# Mutating a nanobody against a Flavobacteriaceae DUF4136 protein

The target is a DUF4136 domain-containing protein from Flavobacteriaceae, and the binder is a 118-residue nanobody, numbered sequentially along its chain.

Target sequence: MRKLLYISVFALLLFSCKGNGQSTNAVAKHDNVKGVVSDSDNQEVFSGDYNDLLTLELASRITGFEPSKARKTHALKRMTGEILRYNWENGREEIKEKSASNRKRKTYPRSDLVQIKWVDTEADLASFLEFIEPEEHPELLKITDVGDRAYWNSKKSYLQVYYNGVSFTLQVDISNDEVSDKEKTIALAKLIIAERIK

Starting nanobody: QVQLQESGGGLVQAGGSLRLSCAASGTTFRKLVMGWYRQAPGKERELVAGIYNNGSTNYADSVKSRFTISRDNAKNTVYLQMNSLKPEDTAVYYCAAARGYVDDDYYWGQGTQVTVSS

Predicted starting complex, target first:
Amino acid sequence: MRKLLYISVFALLLFSCKGNGQSTNAVAKHDNVKGVVSDSDNQEVFSGDYNDLLTLELASRITGFEPSKARKTHALKRMTGEILRYNWENGREEIKEKSASNRKRKTYPRSDLVQIKWVDTEADLASFLEFIEPEEHPELLKITDVGDRAYWNSKKSYLQVYYNGVSFTLQVDISNDEVSDKEKTIALAKLIIAERIK
Amino acid sequence: QVQLQESGGGLVQAGGSLRLSCAASGTTFRKLVMGWYRQAPGKERELVAGIYNNGSTNYADSVKSRFTISRDNAKNTVYLQMNSLKPEDTAVYYCAAARGYVDDDYYWGQGTQVTVSS
């Protein structure tokens, strides 16, 4: 019997054409293909605005800071993607080692911040890995149980995450304790994935 | 060190076309995010177009549909094809490169002047 719709799929043999099809039809009308399609529709495909990933509410929740005191900025015009940032001026100071010859250390004011960086294009795992090249960068430490793949950059103190078509870089920088900030960054990534990327 | 060399700038009449080139050396080109920025007198440097190592592109709204960025990994070169040029496209055009996804440390070329006369 027929069903030579193979060709729409063979048009897709070229995998960009249109035509008859062998693979997509599965057809399997008899096995309620729609159920399979429904299962596909239940995948949490991010369809939206990267600006909605890191909300002020999430940033305030992870930091414990007052949302009304946050200053939001959005850097749009960059070759390497966009940055959404929430800053608080909580009086934190950081020591910078500017001169070993003087031994006198200076402190500098440092805003507390939570930020997310992304590229405004669809992502896939291969592109994510090609961008960060973890095998070429020993400072990238794999973090399990965050999205489909995540790496902590131990030199720059941020988390790079891929999950289900979404790729972003996340940083919580609210203390001079990298271990504490790393833990909050990881926790925030899990919240973003659970609550915003569904 | 990454070094970037632009070429192809010049004077052109409105409605004309130019193609800018930027040759990169000092690293593995296919791993770079490449782009073009421009700076008109009295204005801040602004993004014109970017191209990621996977070939995805982005454009400033003011140049969308008129400009096309492309890359040739075999020649370690990124191109900017500029069509339907307008006097407001007059600027110094800079090639830029970044080593990775969302990197804030860019490498810059020296710039090439583009002047569009009416």
């Amino acid at each position: 019997m027929r069903k030579l719709l193979y060709i729409s799929v063979f048009a897709l043999l070229l995998f960009s054409c249109k035509g008859n099809g062998q693979s997509t039809n599965a057809v399997a009308k008899h096995d309620n293909v729609k159920g399979v399609v429904s299962d596909s529709d239940n995948q949490e495909v991010f369809s939206g605005d990267y600006n909605d990933l890191l909300t002020l509410e999430l940033a305030s929740r992870i930091t414990g800071f007052e949302p009304s005191k946050a200053r939001k900025t959005h850097a749009l015009k960059r070759m390497t993607g966009e940055i959404l940032r929430y800053n608080w001026e909580n009086g934190r100071e950081e020591i910078k080692e500017k001169s070993a010859s003087n031994r006198k250390r200076k402190t500098y004011p440092r805003s507390d911040l939570v930020q997310i960086k992304w590229v405004d294009t669809e992502a896939d795992l291969a592109s994510f890995l090609e961008f960060i090249e973890p095998e070429e960068h020993p400072e990238l430490l794999k973090i399990t149980d965050v999205g489909d793949r995540a790496y902590w950059n131990s030199k720059k103190s941020y988390l790079q995450v891929y999950y289900n078509g979404v790729s972003f870089t996340l940083q919580v920088d609210i203390s001079n304790d990298e271990v504490s900030d790393k833990e909050k960054t990881i926790a925030l990534a899990k919240l973003i994935i659970a609550e915003r990327i569904k | 060190q990454v070094q970037l060399q632009e070429s192809g700038g010049g004077l052109v009449q409105a409605g004309g076309s130019l193609r800018l080139s930027c040759a990169a050396s000092g690293t593995t080109f296919r791993k770079l995010v490449m782009g073009w920025y421009r700076q008109a007198p009295g204005k801040e440097r602004e993004l014109v177009a970017g191209i990621y190592n996977n070939g995805s592109t982005n454009y400033a709204d003011s140049v969308k549909s008129r400009f096309t960025i492309s890359r040739d990994n075999a020649k370690n070169t990124v191109y900017l094809q500029m069509n339907s040029l307008k006097p407001e496209d007059t600027a110094v055009y800079y090639c830029a490169a970044a080593r990775g996804y969302v990197d804030d440390d860019y490498y810059w070329g020296q710039g090439t002047q583009v002047t569009v006369s009416s």

All structures and changes in binding here come from computation, not experiment.

The starting nanobody gathers V33, Y37, L47, A96 and Y106 around M79, in a target loop. Its Y52 and Y101 lie against target V119 and F131. Around these contacts, binder R30 and K31 pair with target E130, E133 and E136, while CDR3 aspartates meet target R78, K117 and K156.

Each variant is compared with the template, meaning the best design so far.

## A96G and D105E

This CDR3 pair is predicted to diminish binding. Binder A96 rests against target M79, and without its methyl group the contact nearly vanishes. Binder E105 keeps the aspartate's charge but not its salt bridge to target K156. Either loss could matter.

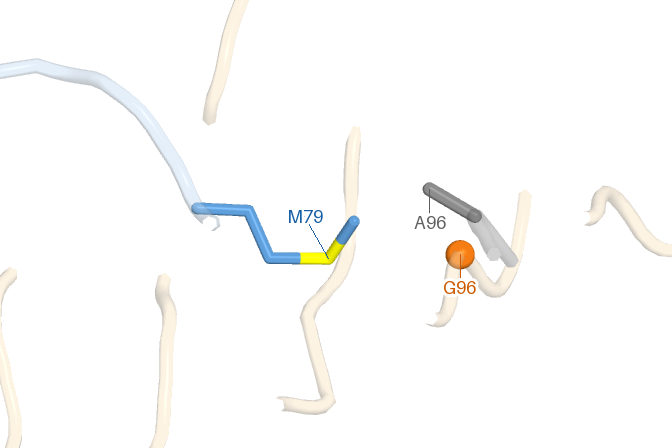
A96G beside target M79, with the old side chain in gray, the new in orange and target residues in blue. These views use one predicted model apiece and draw its polar contacts as dashes; the text goes by what most predictions agree on, which may be fewer bonds.

## Y52N and Y101D

Replacing these tyrosines is predicted to be very harmful. In the template, both cover target V119 and F131, and Y52 hydrogen-bonds to the M79 backbone. The variant cannot be placed reliably, but small polar side chains are plausibly poor cover for that hydrophobic patch.

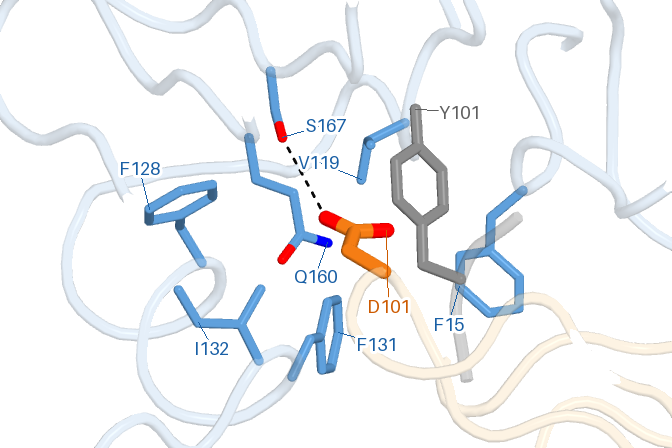
Y101D with target residues including V119, F128, F131 and I132.

## V33W and D105G

The variant underperforms badly in silico. Binder V33 in CDR1 touches target M79, where tryptophan may be too bulky, and glycine cannot keep D105's salt bridge to target K156. No trustworthy bound structure emerges to test either idea.

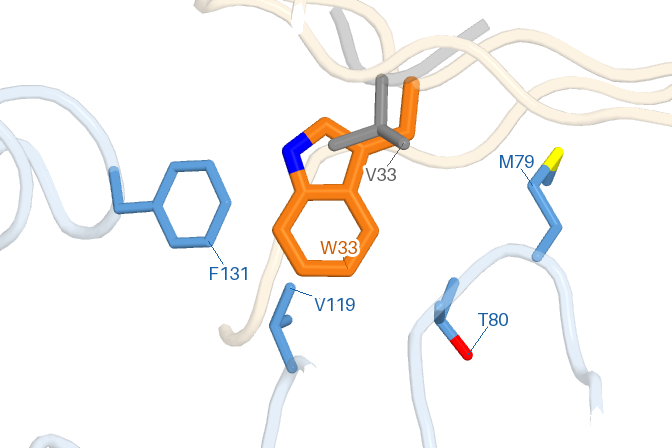
V33W with target M79, T80, V119 and F131.

## A97M and Y106I

These CDR3 mutations are predicted to be harmful. Binder A97 only grazes target M79, whereas Y106 lies against M79 and T80 and hydrogen-bonds to T80. Isoleucine has neither the ring nor the hydroxyl, a possible cause, though the variant's position on the target is uncertain.

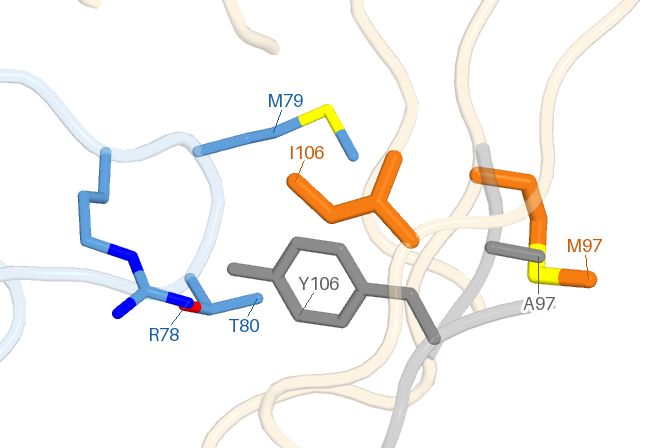
Y106I and A97M near target R78, M79 and T80.

## G35E and Y106Q

Together these are predicted to diminish binding sharply. Binder G35 sits at the edge of target M79, so glutamate would bring bulk and charge toward a hydrophobic side chain. Glutamine also removes Y106's aromatic surface. Both explanations are inferences, since the variant finds no dependable placement.

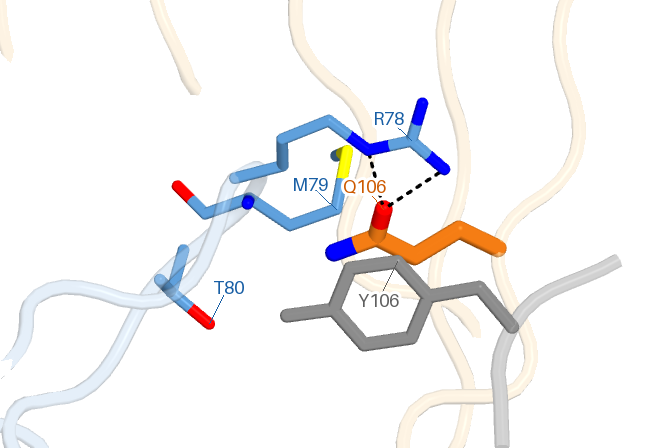
Y106Q beside target R78, M79 and T80.

## V33F and N53F

Adding two phenylalanines underperforms in silico. Binder F33 extends beyond target M79 to T80, V119 and F131, while F53 in CDR2 keeps the asparagine's contact with F131. Binder V102 also reaches target Y158. These added contacts do not explain the decline.

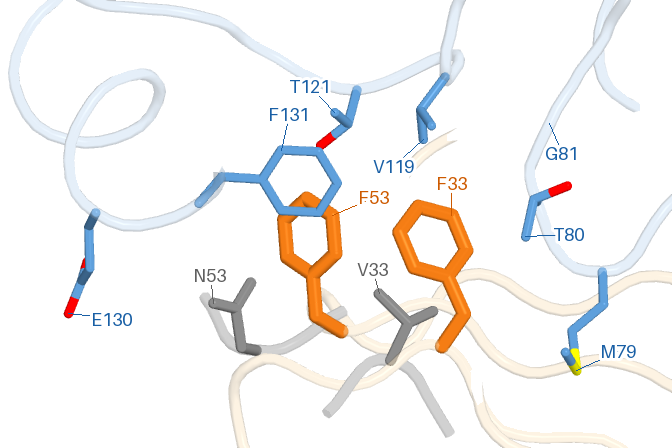
V33F and N53F with target residues including M79, T80, V119 and F131.

## K31L and G100R

This combination is predicted to be strongly harmful. Binder K31 forms salt bridges with target E133 and E136, which leucine cannot do. Arginine puts a long side chain where G100 just brushes target T80. The lost charge pairing is a reasonable suspect, but there is no reliable structure to confirm it.

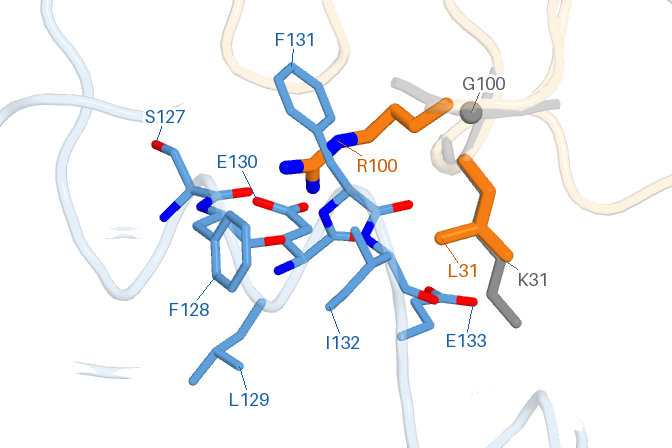
G100R and K31L, laid onto the template's pose, near target E130, F131, I132 and E133.

## G100R and Y101N

With this partner, G100R is part of a variant predicted to diminish binding. Binder R100 touches target F131, hydrogen-bonds to H137 and forms a salt bridge with E139, and binder S56 gains contact with target T121. However, N101 keeps only F131 of the tyrosine's two target partners, losing V119. That thinner hydrophobic cover may outweigh the gains.

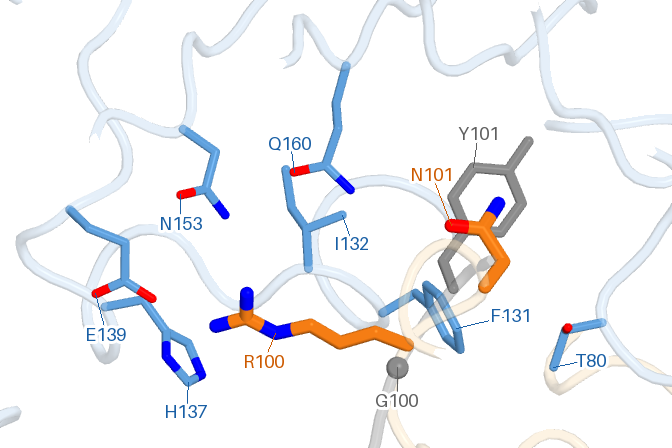
Y101N and G100R with target residues including F131, H137 and E139.

## G50Y and S56G

This CDR2 pair is predicted to boost binding. Binder G50 hardly reaches target M79, but Y50 lies against R78, M79 and D120 and hydrogen-bonds to D120. Position 56 only skims target T121, before and after.

The nanobody shifts, bringing its V33 against target F131, Y52 against T121 and N53 against S127. It gives up hydrogen bonds from Y37 to the target's M79 backbone and from Y106 to T80, plus L47's contact with M79. The new ring may help, or glycine may let CDR2 settle differently. Both mutations enter the template.

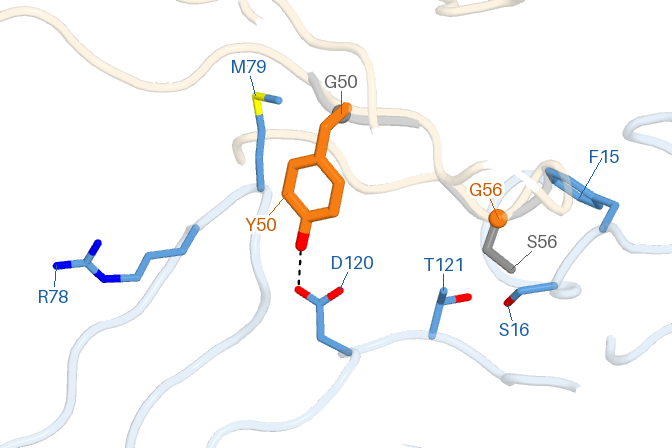
G50Y and S56G, with the old binder laid onto the new pose, near target R78, M79, D120 and T121.

## N58D and Y106S

Against the new template, this variant underperforms by a wide margin in silico. Binder N58 hydrogen-bonds to target D120, whereas D58 pairs with K77 instead, as might be expected of an acid placed near another acid. Binder S106 loses the tyrosine's hold on target M79 and T80. The pose moves, and binder Y50 trades its R78 contact and D120 hydrogen bond for contact with target K77.

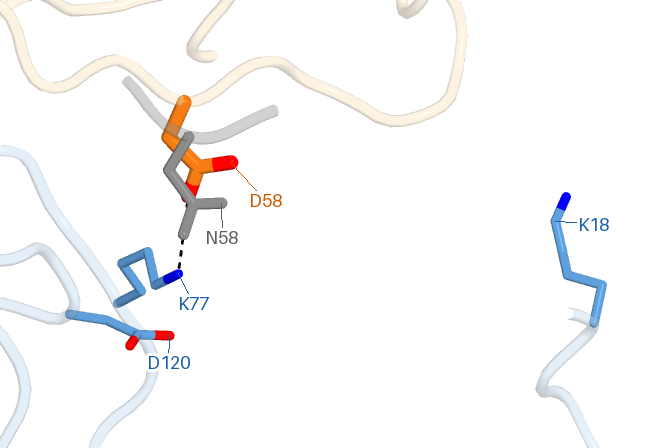
N58D with target K18, K77 and D120.

## G35S and G55E

Replacing these glycines is predicted to diminish binding greatly. Binder G35 borders target M79, while G55 in CDR2 has no lasting target contact, and the variant has no credible placement. Even serine may crowd position 35, or position 55 may need glycine's backbone freedom.

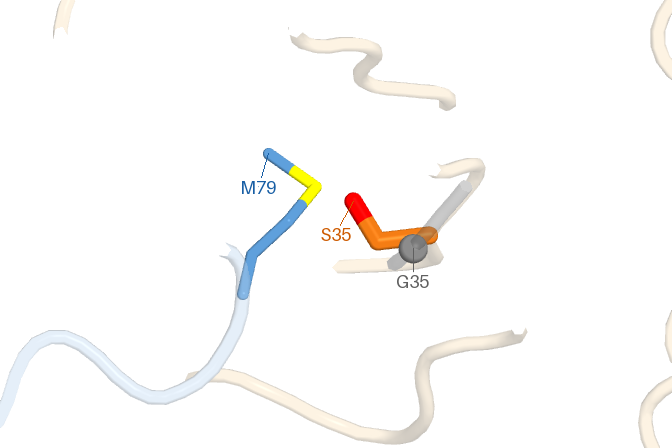
G35S beside target M79.

## Y50Q and D103E

The pair is predicted to be very harmful. Glutamine replaces the binder ring lying against target R78, M79 and D120, and glutamate lengthens a CDR3 residue that only lightly meets target T80 and K117. A flexible polar side chain may suit position 50 poorly, but with no reliable pose the cause stays open.

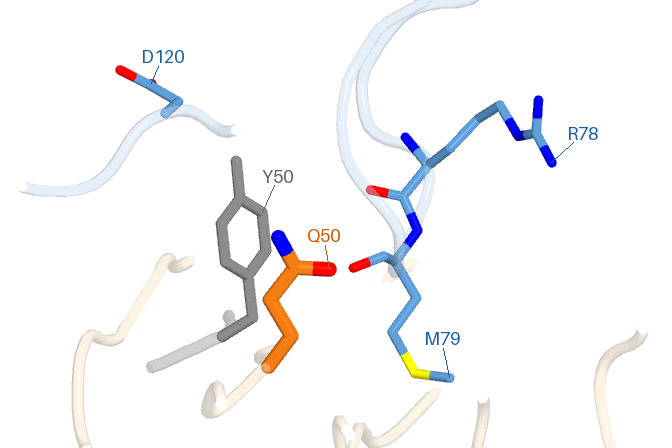
Y50Q with target R78, M79 and D120.

## N53R and A96V

This variant underperforms severely in silico. Binder N53 hydrogen-bonds to the target's S127 backbone and to E130, and R53 exchanges those bonds for a salt bridge with D120 while still touching F131. Binder V96 still meets target M79, but V33 loses F131, Y37 loses M79 and L47 loses K77. The larger side chains may be prying neighboring binder residues off the target.

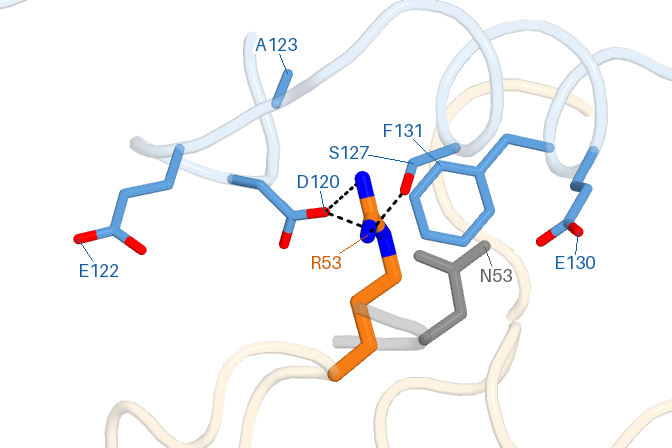
N53R with target residues including D120, S127, E130 and F131.

## Y50G and Y59F

Restoring glycine at 50 while removing the hydroxyl at 59 is predicted to be helpful. Binder G50 gives up the tyrosine's contacts and only grazes target M79. Position 59, previously without a steady contact, now hydrogen-bonds to target K77 through its own backbone.

The pose shifts again. Binder Y37 regains its bond to the target's M79 backbone, V33 reaches T80 and K31 lies against E130. Binder N53 loses its E130 bond and F131 contact, and Y101 leaves target K117. Since phenylalanine's ring does not make the new bond, the gain may reflect better overall seating. Tyrosine at 50 is evidently not essential. This variant becomes the template, retaining S56G.

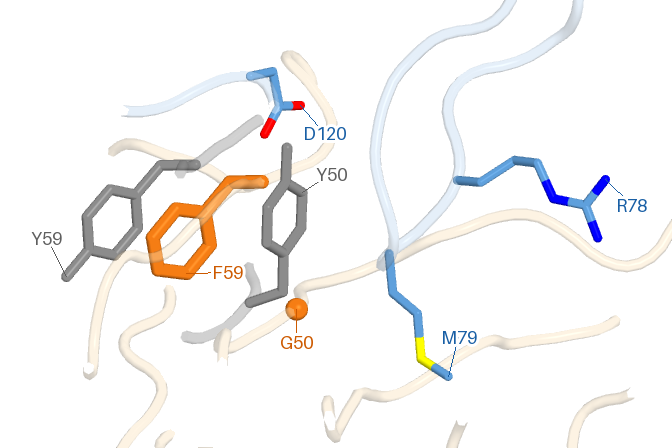
Y50G and Y59F with target R78, M79 and D120.

## G56Q and A96Y

These larger side chains are predicted to diminish binding steeply. In the template, binder G56 skims target T121 and A96 sits against M79. Tyrosine may not fit where alanine does, and glutamine may disturb CDR2, although the variant cannot be positioned with any certainty.

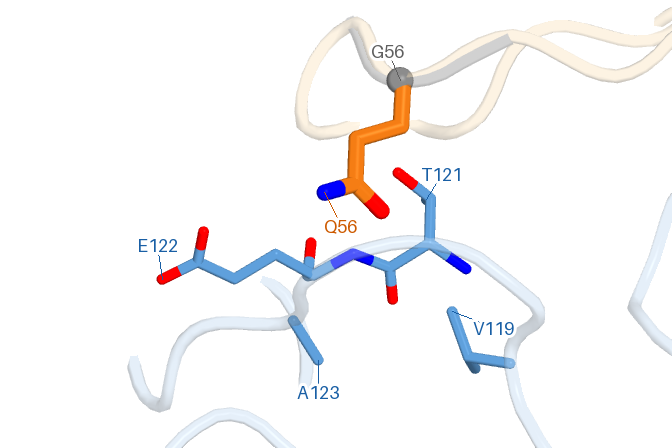
G56Q, laid onto the template's pose, near target V119, T121, E122 and A123.

## G35L and N54Y

The combination is predicted to be highly harmful. Binder N54 hydrogen-bonds to the target's E122 backbone and to D124 and rests on S127, a compact polar arrangement that tyrosine is unlikely to reproduce. Leucine at 35 may also crowd target M79. No dependable pose distinguishes these possibilities.

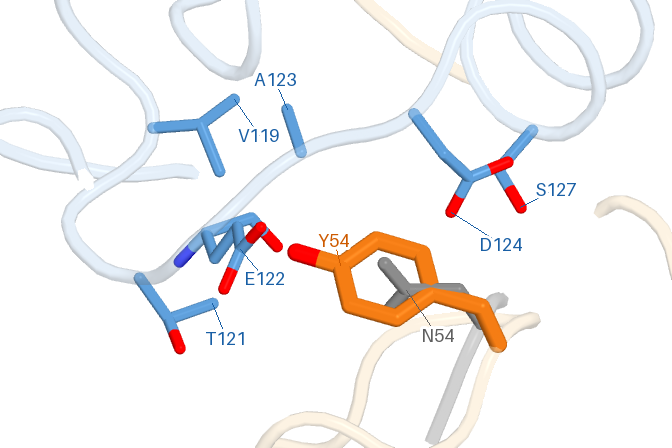
N54Y, laid onto the template's pose, with target residues including E122, D124 and S127.

## G100Y and D104Q

This CDR3 variant underperforms in silico. Binder G100 makes a backbone-to-backbone hydrogen bond with target F131, whereas Y100 lies against H137, and neighboring Y101 moves from H137 to V119 and F131. Neutral Q104 loses the aspartate's salt bridges to target R78 and K117 and merely brushes K156. Binder Y106 also loses its hydrogen bond to R78. The new aromatic contacts apparently do not repay these polar losses.

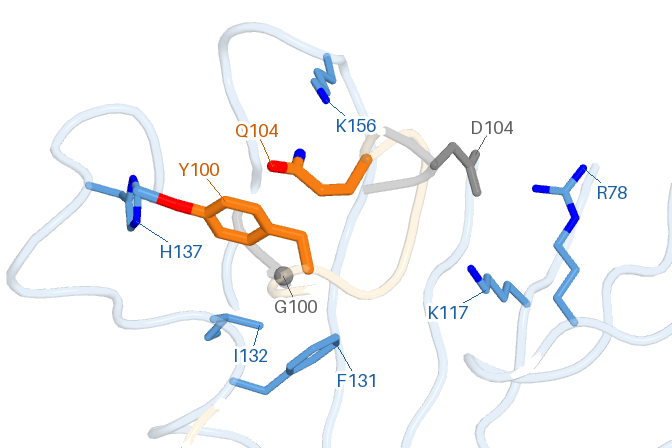
G100Y and D104Q with target residues including R78, K117, F131 and H137.

## The resulting design

The best design is the template from the Y50G and Y59F variant, which differs from the start only by S56G and Y59F. It far outperforms the starting nanobody in silico, and its interface is modelled with confidence.

Final nanobody: QVQLQESGGGLVQAGGSLRLSCAASGTTFRKLVMGWYRQAPGKERELVAGIYNNGGTNFADSVKSRFTISRDNAKNTVYLQMNSLKPEDTAVYYCAAARGYVDDDYYWGQGTQVTVSS

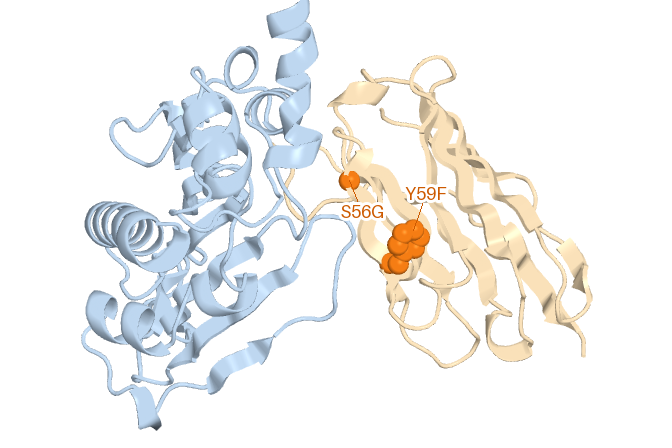
The final complex, with the target in pale blue, the binder in pale orange and side chains that differ from the start as orange spheres.

## What this target wants from a binder

Every variant changes two positions, so preferences for individual residues remain inferences.

The predictions favor a snug, largely hydrophobic seat for target M79, built from binder V33, Y37, L47, A96 and Y106. Keep glycine at 35, valine at 33, alanine at 96 and tyrosine at 106, since every variant replacing one of them is predicted to bind worse.

In CDR2, they favor Y52 against target T80, V119 and T121, with compact, neutral hydrogen-bonding side chains nearby: N53 at target S127, N54 at E122 and D124, and N58 at D120. Glycine at 56 and phenylalanine at 59 appear to help indirectly, perhaps through how the loop sits.

At the edges, they favor complementary charge. Binder R30, K31 and R99 face target E130 and E133, while D103 and D104 meet K117, with D104 also reaching R78. Binder G100 supplies a backbone bond to target F131, with aromatic Y101 alongside at H137.

Avoid crowding the M79 seat, neutralizing these charges or swapping the tyrosines at 52, 101 and 106 for small polar residues. Extra aromatic contacts or a new salt bridge do not by themselves guarantee better predicted binding.